# Reading a Helical, Arginine-Rich Surface: A Minibinder Against uL29

## The surface and the starting binder

The surface covered here is helical. Greasy and small side chains form a strip along it, and positively charged arginines stand around that strip. It belongs to the large ribosomal subunit protein uL29 from the Parcubacteria group, and the sequence shown may be one domain of that protein. The binder is a minibinder of 69 residues.

Every structure and every binding effect described below is a computer prediction, not a laboratory measurement.

Target sequence: MLQFKELENRSVNDLQQVLKDSRQKLQELRFKVASKQLKNIREIRSVRLTIAHILTILQRRRAAAPDQGTSPADATTKHQSL

Starting binder sequence: SMSKDEAISLAKEHAPAFGPESVKKLISVVEAAADGGPEEGERIIKELASSESENFLELAQVFVDMLAD

A model of the two together, with the target as the first chain:
Amino acid sequence: MLQFKELENRSVNDLQQVLKDSRQKLQELRFKVASKQLKNIREIRSVRLTIAHILTILQRRRAAAPDQGTSPADATTKHQSL
Amino acid sequence: SMSKDEAISLAKEHAPAFGPESVKKLISVVEAAADGGPEEGERIIKELASSESENFLELAQVFVDMLAD
Repeated sequence: MLQFKELENRSVNDLQQVLKDSRQKLQELRFKVASKQLKNIREIRSVRLTIAHILTILQRRRAAAPDQGTSPADATTKHQSL
Repeated sequence: SMSKDEAISLAKEHAPAFGPESVKKLISVVEAAADGGPEEGERIIKELASSESENFLELAQVFVDMLAD
């Protein structure tokens, strides 16, 4: 039961891919519920919780990444013409 | 379906990432959906749409759906 920890170790690109796949999986499971209620209901809840974890992780990374522009440039290497 | 108390506990785990005021907002969605059904939760989500991120709105919809399942 450490899915949240495993998700936290993934890159933003991987998390966005898992999120997309989870949204698609959820649509598939909802379609299948018409024929298999109890088993698919528990899997649906697991997939919904996965979506919630990813949204939370992505939000935490956005808050932790300061967006003040580029890093200070190394002035000793800055030499240019247009 | 997920119980009201379980949903509130999970909302308190997830909402702080979106700010301290988001905890109250997500709990309001959960309580409305648990007490009045999914349409009441979705009504509050629509009210929040002008002030909250798309990801927060999706999180809130996940909770409404879990309470309805």

Two binder helices do most of the work. From helix 1, E6 forms a salt bridge with the target's R45, H14 lies against A52 and H53 and hydrogen-bonds to T56, and A17 and F18 rest on Q59. From helix 4, E58 pairs with R23 and touches L55, L59 meets A52, and V62, D65 and M66 gather around R48, with M66 also reaching L49. D65 and the tail residue D69 both form salt bridges with R48. M2, near the other end of the chain, rests on R45.

Each step below changes the parent sequence, meaning the best design so far.

## Helix 1 and position 62 along the greasy strip

The first step combines H14W, F18W and V62I. In the starting design H14 touches A52, H53 and T56, F18 touches Q59, and V62 touches R48.

Computed H14W, F18W and V62I vs. the parent sequence: positive for predicted binding. W14 now covers L49, A52 and T56, W18 spreads over L55, T56 and Q59, and I62 adds I51 and A52 to R48. The likely reason is more hydrophobic surface against the strip, though the three changes cannot be credited separately. All three are carried forward.

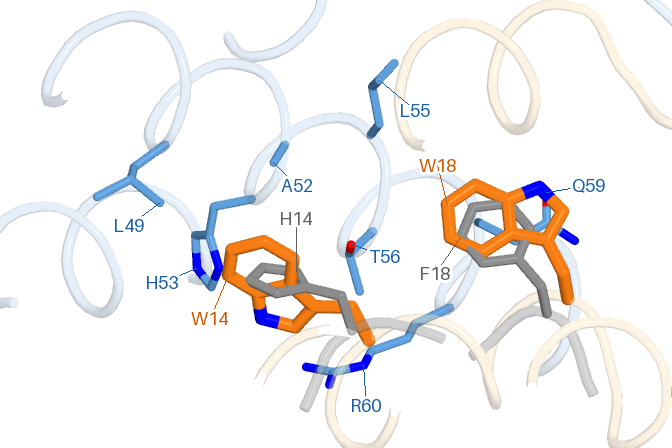
Close-up of H14W and F18W near the target's L49, A52, H53, L55, T56, Q59 and R60, with old side chains gray, new ones orange and target residues blue. Throughout, dashed lines are the polar contacts of just the one model drawn; the text follows the consensus of the predictions, so the two can differ.

The next step pairs E6T with K46R. E6 holds a salt bridge with R45, while K46, on helix 3, has no steady contact with the target.

Honestly, the E6T, K46R mutant looks like an improvement, as far as the prediction goes. Yet T6 makes no steady contact, and neither does R46. A salt bridge has gone and nothing visible replaces it, so the contacts do not explain the gain. Both mutations join the parent sequence.

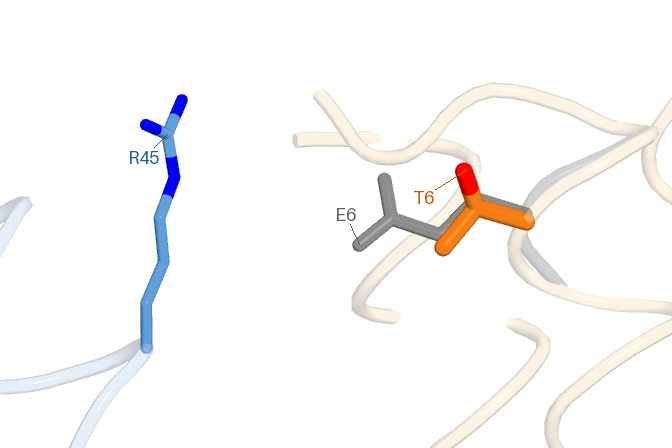
Close-up of E6T beside the target's R45.

Now E54S is tried with I62H. E54 only grazes T77, while I62 lies against R48, I51 and A52.

The thing to know about E54S with I62H is that it leaves the predicted interaction with the target about where it was. H62 hydrogen-bonds to R48 and still touches R48 and I51, but loses A52. The binder also shifts: S1 gains a backbone hydrogen bond to R45, W14 reaches F4 and M66 reaches R45, while N55 loses its hydrogen bond to R23 and D69 its salt bridge with R48. Gains and losses may roughly cancel. The parent sequence stays as it was.

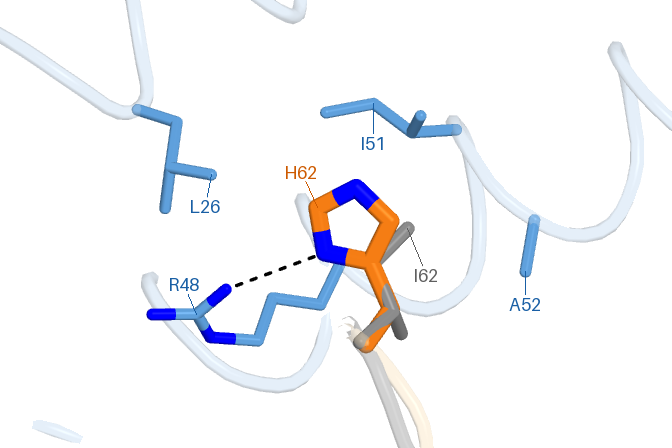
Close-up of I62H near the target's L26, R48, I51 and A52.

W14S, W18E and I62F come next. In the parent sequence W14 covers A52, H53 and T56, W18 covers L55, T56 and Q59, and I62 sits on R48, I51 and A52.

W14S, W18E and I62F together likely make the binder, relative to the parent sequence, a far looser one by prediction. The model finds no dependable placement for it, so no new contacts can be read. Replacing two broad aromatic rings with small or charged side chains probably strips away hydrophobic cover, although the share due to F62 is unknown. None of the three is kept.

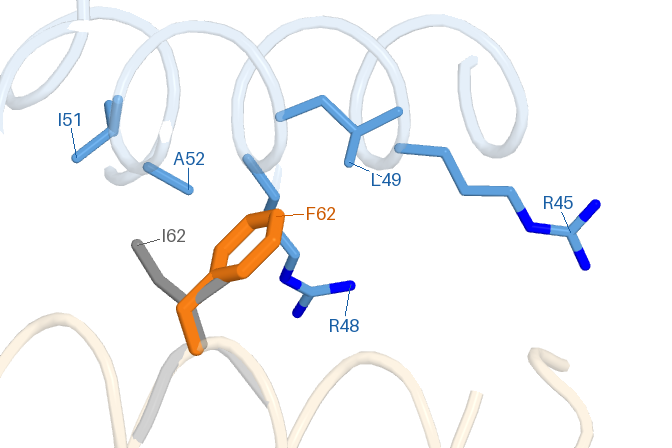
Close-up of I62F, with the variant laid onto the earlier design's pose, near the target's R45, R48, L49, I51 and A52.

## Around R45 and R48

This step joins W14L to M66Q. W14 touches A52, H53 and T56; M66 touches R48 and L49.

When W14L and M66Q are introduced into the parent sequence, predicted binding to the target improves. L14 keeps only T56. Q66, however, hydrogen-bonds to R48 and to the backbone of R45, while resting on R45, R48 and L49. D69 gains a backbone hydrogen bond to R45, and A17 loses R60. Glutamine's polar side chain probably suits this arginine-rich patch, but the two mutations were not separated. Both are carried forward.

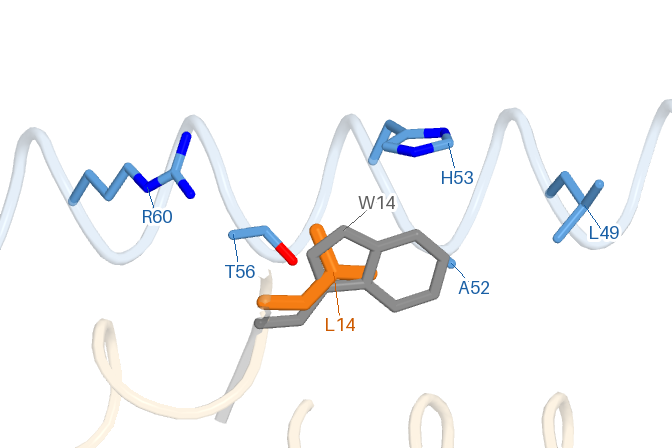
Close-up of W14L near the target's L49, A52, H53, T56 and R60.

S1Q and L14S follow. S1 only grazes R45, and L14 rests on T56.

Computed S1Q and L14S vs. the parent sequence: negative for predicted binding. Q1 has no steady contact and S14 just brushes T56. A17 picks up T56 and R60, and W18 a hydrogen bond to T56, but E13 loses its backbone hydrogen bond to R60 and D65 its salt bridge with R48. Serine probably offers too little hydrophobic surface at position 14. The parent sequence is unchanged.

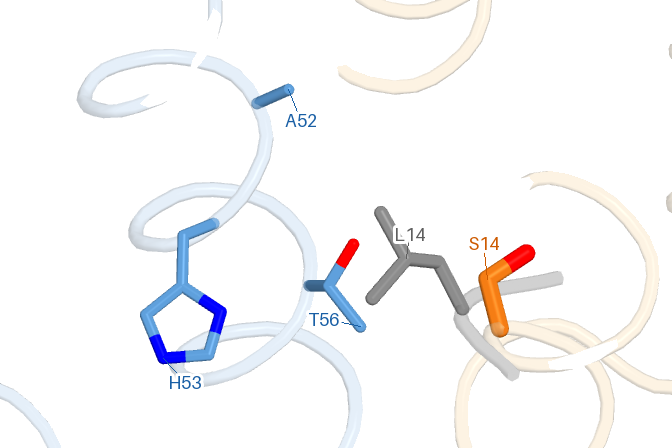
Close-up of L14S near the target's A52, H53 and T56.

Three mutations now meet around R48: I62D, D65Y and D69W. I62 touches R48, I51 and A52. D65 packs against R48 and forms a salt bridge with it. D69 also pairs with R48, touches I41 and makes a backbone hydrogen bond to R45.

Honestly, the I62D, D65Y, D69W mutant looks like a large step backward in the prediction. No trustworthy pose emerges, so its contacts stay unknown. A plausible reason is that Y65 and W69 lack the negative charge that D65 and D69 offer R48. All three are dropped.

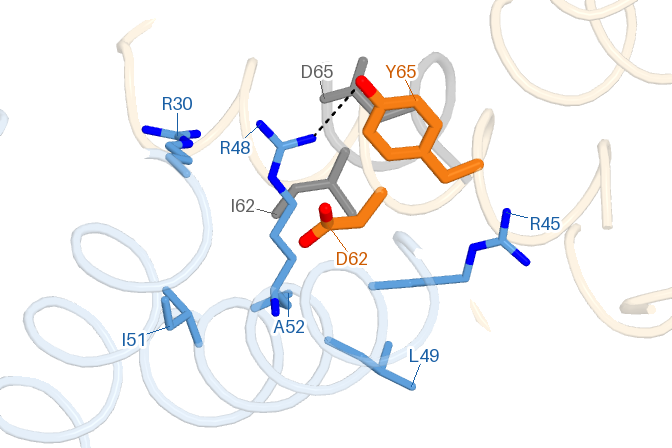
Close-up of I62D and D65Y near the target's R30, R45, R48, L49, I51 and A52.

## From the R23 corner to the tail

A17S is tried with E58K. A17 rests on Q59, while E58 forms a salt bridge with R23 and touches L55.

The thing to know about A17S with E58K is that it weakens the predicted interaction with the target. S17 trades Q59 for a hydrogen bond to R60. K58 now lies against R23, and two positive charges close together should repel. The backbone hydrogen bond from E13 to R60, the N55 hydrogen bond to R23 and the D65 salt bridge with R48 all disappear as well. The parent sequence stands.

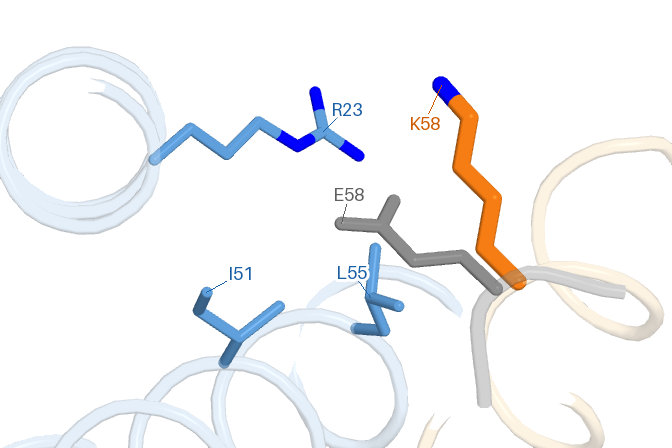
Close-up of E58K near the target's R23, I51 and L55.

M2L and D69P change the two ends of the chain. M2 now sits on L49 in the parent sequence, and D69 touches I41, pairs with R48 and makes its backbone hydrogen bond to R45.

M2L and D69P likely make the binder, relative to the parent sequence, a looser one by prediction. Neither L2 nor P69 keeps a steady contact, and Q66 loses L49. Proline carries no charge to pair with R48, which may account for part of the decline. Neither mutation is retained.

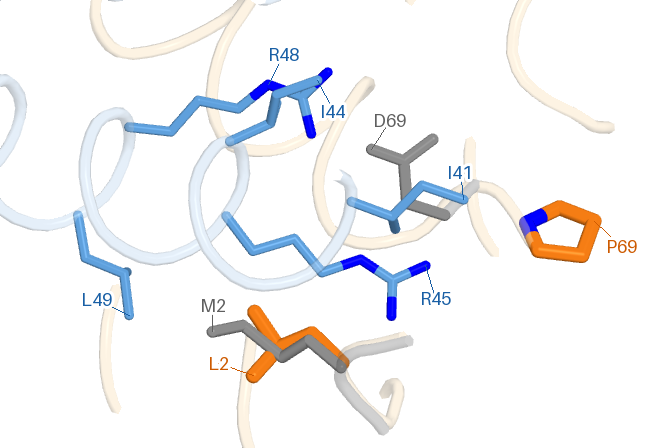
Close-up of D69P and M2L near the target's I41, I44, R45, R48 and L49.

L14Q, L59I and D65S are made together. L14 touches T56, L59 touches A52, and D65 both packs against R48 and forms a salt bridge with it.

When L14Q, L59I and D65S are introduced into the parent sequence, predicted binding to the target declines. Q14 hydrogen-bonds to T56, and I59 reaches L55 as well as A52. S65 still touches R48 but cannot form the salt bridge, a likely cost. Elsewhere A17 gains R60 and W18 a hydrogen bond to T56, while E13 loses its backbone hydrogen bond to R60. The parent sequence remains in place.

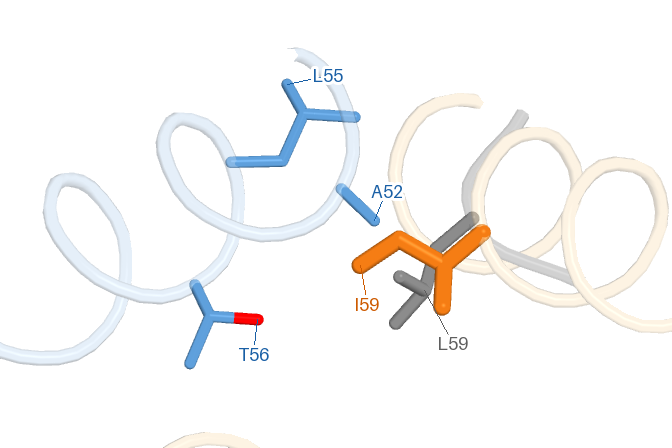
Close-up of L59I near the target's A52, L55 and T56.

The next combination is S1D, D65W and Q66Y. S1 grazes R45, D65 packs against and pairs with R48, and Q66 hydrogen-bonds to R48 and the backbone of R45 while touching R45, R48 and L49.

Computed S1D, D65W and Q66Y vs. the parent sequence: strongly negative for predicted binding. D1 finds no steady contact, W65 touches R48 without a salt bridge, and Y66 merely grazes R45. L14 gains A52. The likely reason is that the large aromatic side chains replace charged and polar bonds with little in return. These mutations are set aside.

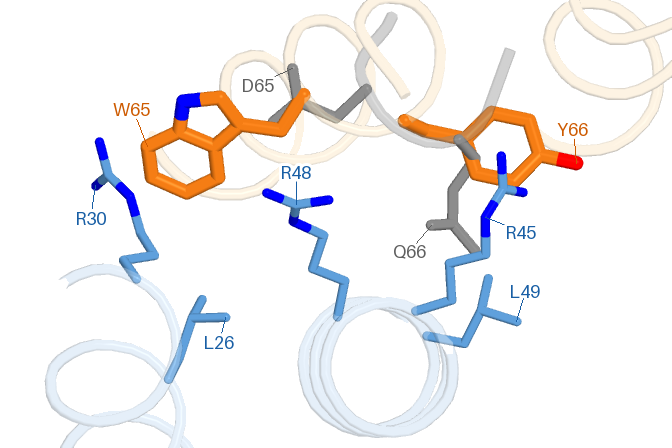
Close-up of Q66Y and D65W near the target's L26, R30, R45, R48 and L49.

## Both ends of helix 1, and what faces them

W18F comes with Q66M, which restores the starting residue at 66. W18 covers L55, T56 and Q59; Q66 has the hydrogen bonds and packing just described.

Honestly, the W18F, Q66M mutant looks like a step backward in the prediction. F18 keeps T56 and Q59 but not L55. M66 still touches R48 and L49, without hydrogen bonds. L14 gains A52, whereas N55 loses its hydrogen bond to R23 and D69 its backbone hydrogen bond to R45. Methionine cannot replace glutamine's polar bonds, which probably contributes. The parent sequence stays.

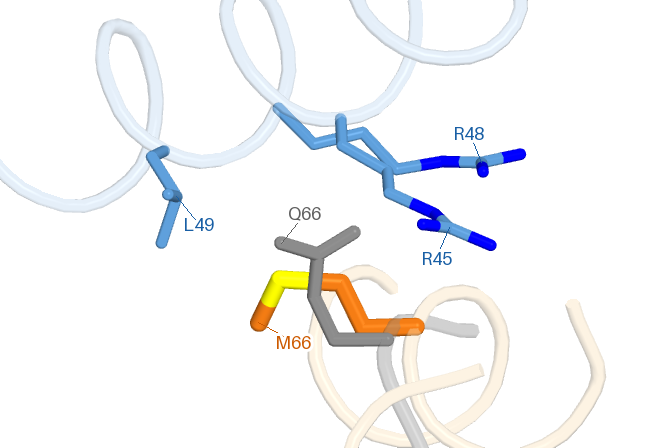
Close-up of Q66M near the target's R45, R48 and L49.

S1E, E58G and D69E are combined. S1 grazes R45, E58 pairs with R23 and touches L55, and D69 touches I41, pairs with R48 and makes a backbone hydrogen bond to R45.

The thing to know about S1E, E58G and D69E is that, by prediction, they greatly weaken the interaction with the target. E1 still only grazes R45, and E69 keeps every contact D69 had. G58 barely reaches L55, and the hydrogen bonds from E13's backbone to R60 and from N55 to R23 are lost. Glycine has no side chain to pair with R23, a likely part of the cause. The parent sequence is kept.

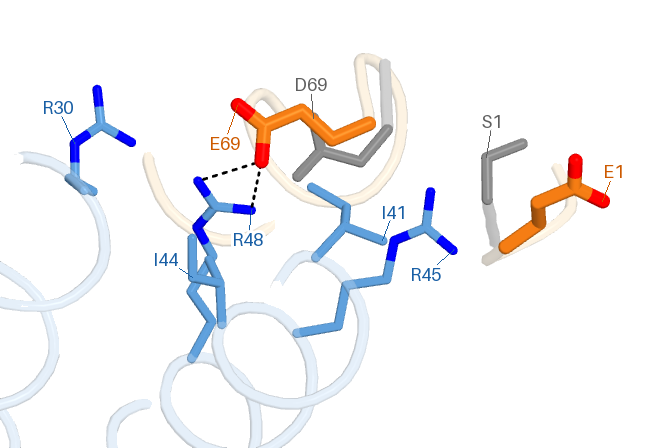
Close-up of D69E and S1E near the target's R30, I41, I44, R45 and R48.

M2I is paired with L10Y. M2 rests on L49, and L10 lightly brushes L49 and H53.

M2I and L10Y likely make the binder, relative to the parent sequence, a looser one by prediction. I2 has no steady contact, Y10 brushes only L49, and Q66 loses its packing on L49. A17 gains R60. Thinner hydrophobic cover over L49 is the likely reason. Neither mutation goes forward.

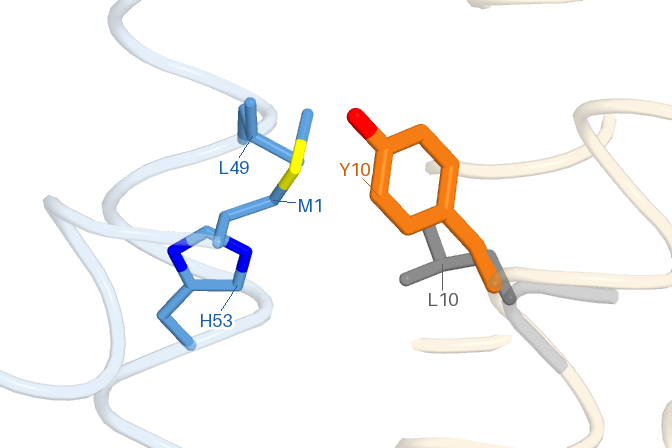
Close-up of L10Y near the target's M1, L49 and H53.

A17Y and W18S alter neighboring positions. A17 rests on Q59, and W18 covers L55, T56 and Q59.

When A17Y and W18S are introduced into the parent sequence, predicted binding to the target declines sharply. Y17 reaches T56 and R60, but S18 scarcely meets Q59. E13's backbone hydrogen bond to R60, D65's salt bridge with R48 and Q66's packing on L49 are gone. Serine is probably too small to replace tryptophan's cover, even with a new aromatic next door. The parent sequence holds.

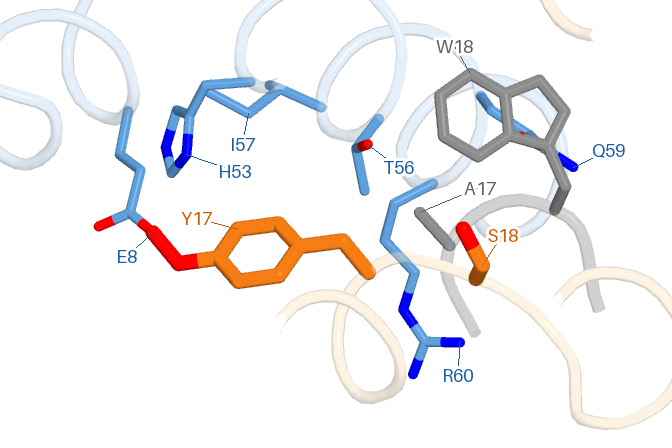
Close-up of A17Y and W18S, with the old binder laid onto the new pose, near the target's E8, H53, T56, I57, Q59 and R60.

## Helix 4 along the arginine ridge

L59A, D65E and D69W are introduced together. L59 touches A52; D65 packs against and pairs with R48; D69 touches I41, pairs with R48 and makes a backbone hydrogen bond to R45.

Computed L59A, D65E and D69W vs. the parent sequence: strongly negative for predicted binding. The modelled complex is too uncertain to yield contacts. D65E preserves charge, so the loss of the acid at 69 and the smaller side chain at 59 are likelier contributors. None is adopted.

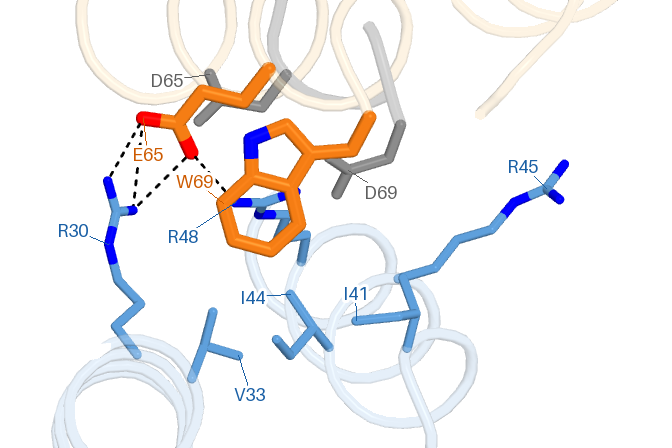
Close-up of D69W and D65E near the target's R30, V33, I41, I44, R45 and R48.

E58Q is tried with L59A. E58 forms the salt bridge with R23 and touches L55, while L59 touches A52.

Honestly, the E58Q, L59A mutant looks like a large step backward in the prediction. Again, no reliable arrangement appears. Glutamine is close to glutamate in size but uncharged, so losing the salt bridge with R23 is a reasonable suspect, alongside the smaller residue at 59. The parent sequence survives intact.

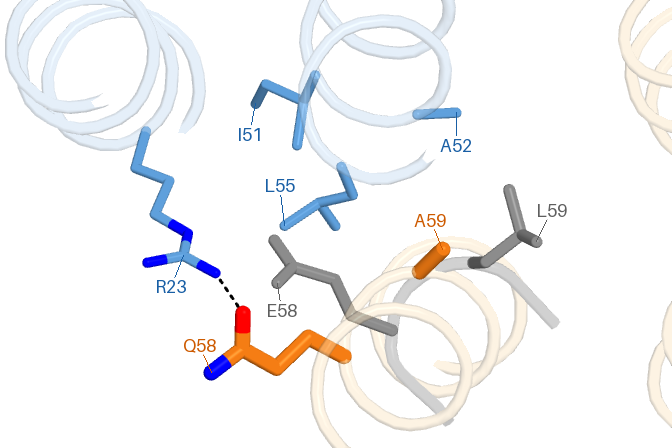
Close-up of E58Q and L59A near the target's R23, I51, A52 and L55.

E58P is joined by I62V, a return to the starting residue at 62. E58 pairs with R23 and touches L55; I62 touches R48, I51 and A52.

The thing to know about E58P with I62V is that, by prediction, it greatly weakens the interaction with the target. P58 keeps L55, and V62 keeps R48 and I51 but not A52. A17 exchanges Q59 for R60, W18 gains a hydrogen bond to T56 and S53 one to Q59. E13's backbone hydrogen bond to R60 and N55's hydrogen bond to R23 vanish. Uncharged proline cannot pair with R23, a likely contributor. Both mutations are rejected.

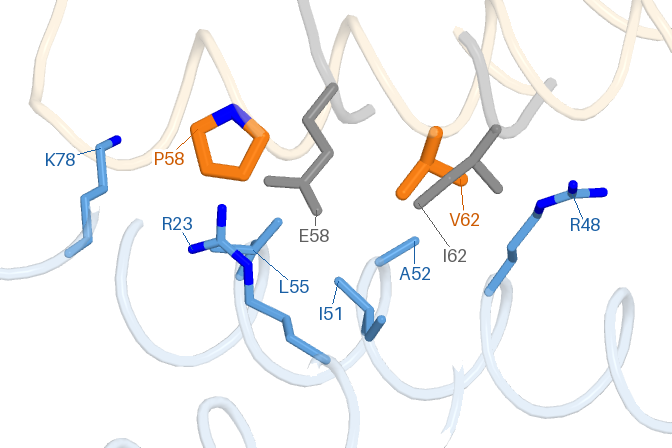
Close-up of I62V and E58P near the target's R23, R48, I51, A52, L55 and K78.

L59Q, I62W and Q66N change three positions on helix 4. L59 touches A52, I62 touches R48, I51 and A52, and Q66 hydrogen-bonds to R48 and the backbone of R45 while packing on R45, R48 and L49.

L59Q, I62W and Q66N likely make the binder, relative to the parent sequence, a far looser one by prediction. No firm pose supports a contact-level account. Putting polar glutamine where leucine met A52 may hurt, but the three effects cannot be separated. The parent sequence does not change.

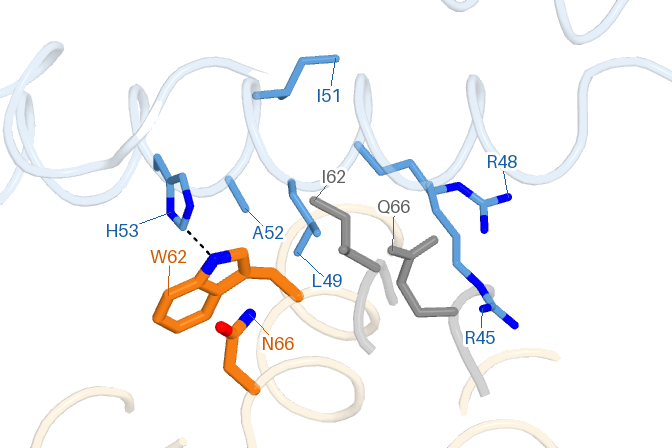
Close-up of I62W and Q66N near the target's R45, R48, L49, I51, A52 and H53.

## The assembled interface

The overall best is therefore the design that emerged from W14L and M66Q. Against the starting binder it carries E6T, H14L, F18W, K46R, V62I and M66Q, and its predicted binding is far better.

Best binder sequence: SMSKDTAISLAKELAPAWGPESVKKLISVVEAAADGGPEEGERIIRELASSESENFLELAQIFVDQLAD

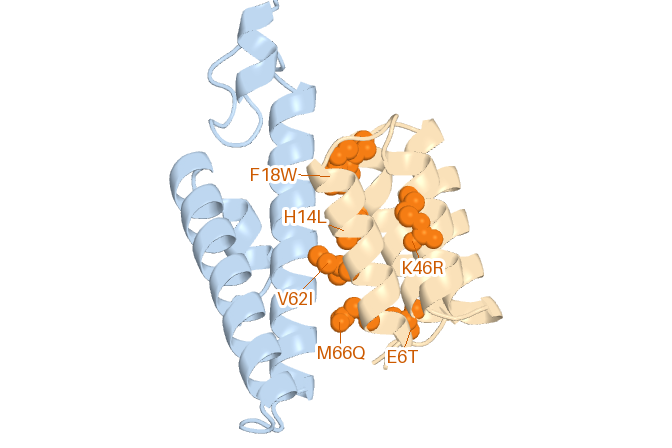
The whole final complex, with the target pale blue, the binder pale orange and the side chains that differ from the start shown as orange spheres.

## What this target wants from a binder

The predictions favor a hydrophobic center with acidic and polar groups around it. On helix 1, position 18 favors tryptophan, which spans L55, T56 and Q59; phenylalanine, serine and glutamate all appeared in weaker combinations. Position 14 favors leucine over serine or glutamine, even though glutamine can hydrogen-bond to T56. On helix 4, position 59 favors leucine against A52, and position 62 favors isoleucine across R48, I51 and A52. Histidine at 62 was roughly neutral alongside E54S, while valine, phenylalanine, tryptophan and aspartate came with large predicted losses, always in company.

The arginines call for matching partners. Glutamate at 58 suits R23, and lysine, glutamine, glycine and proline there all accompanied declines. Aspartates at 65 and 69 suit R48. Glutamate at either position also appeared in much weaker designs, but its partner mutations leave its own effect open. Glutamine at 66 suits R45 and R48 better, on present evidence, than methionine, tyrosine or asparagine. Charge is not a universal remedy, however: replacing E6, which paired with R45, came with a gain.

What to avoid, then, is a positive charge facing R23, the loss of acids facing R48, and small or polar replacements in the hydrophobic center. M2 is best left alone, since leucine and isoleucine both lost L49. Because every step combined mutations, these are preferences to test one at a time, not settled rules.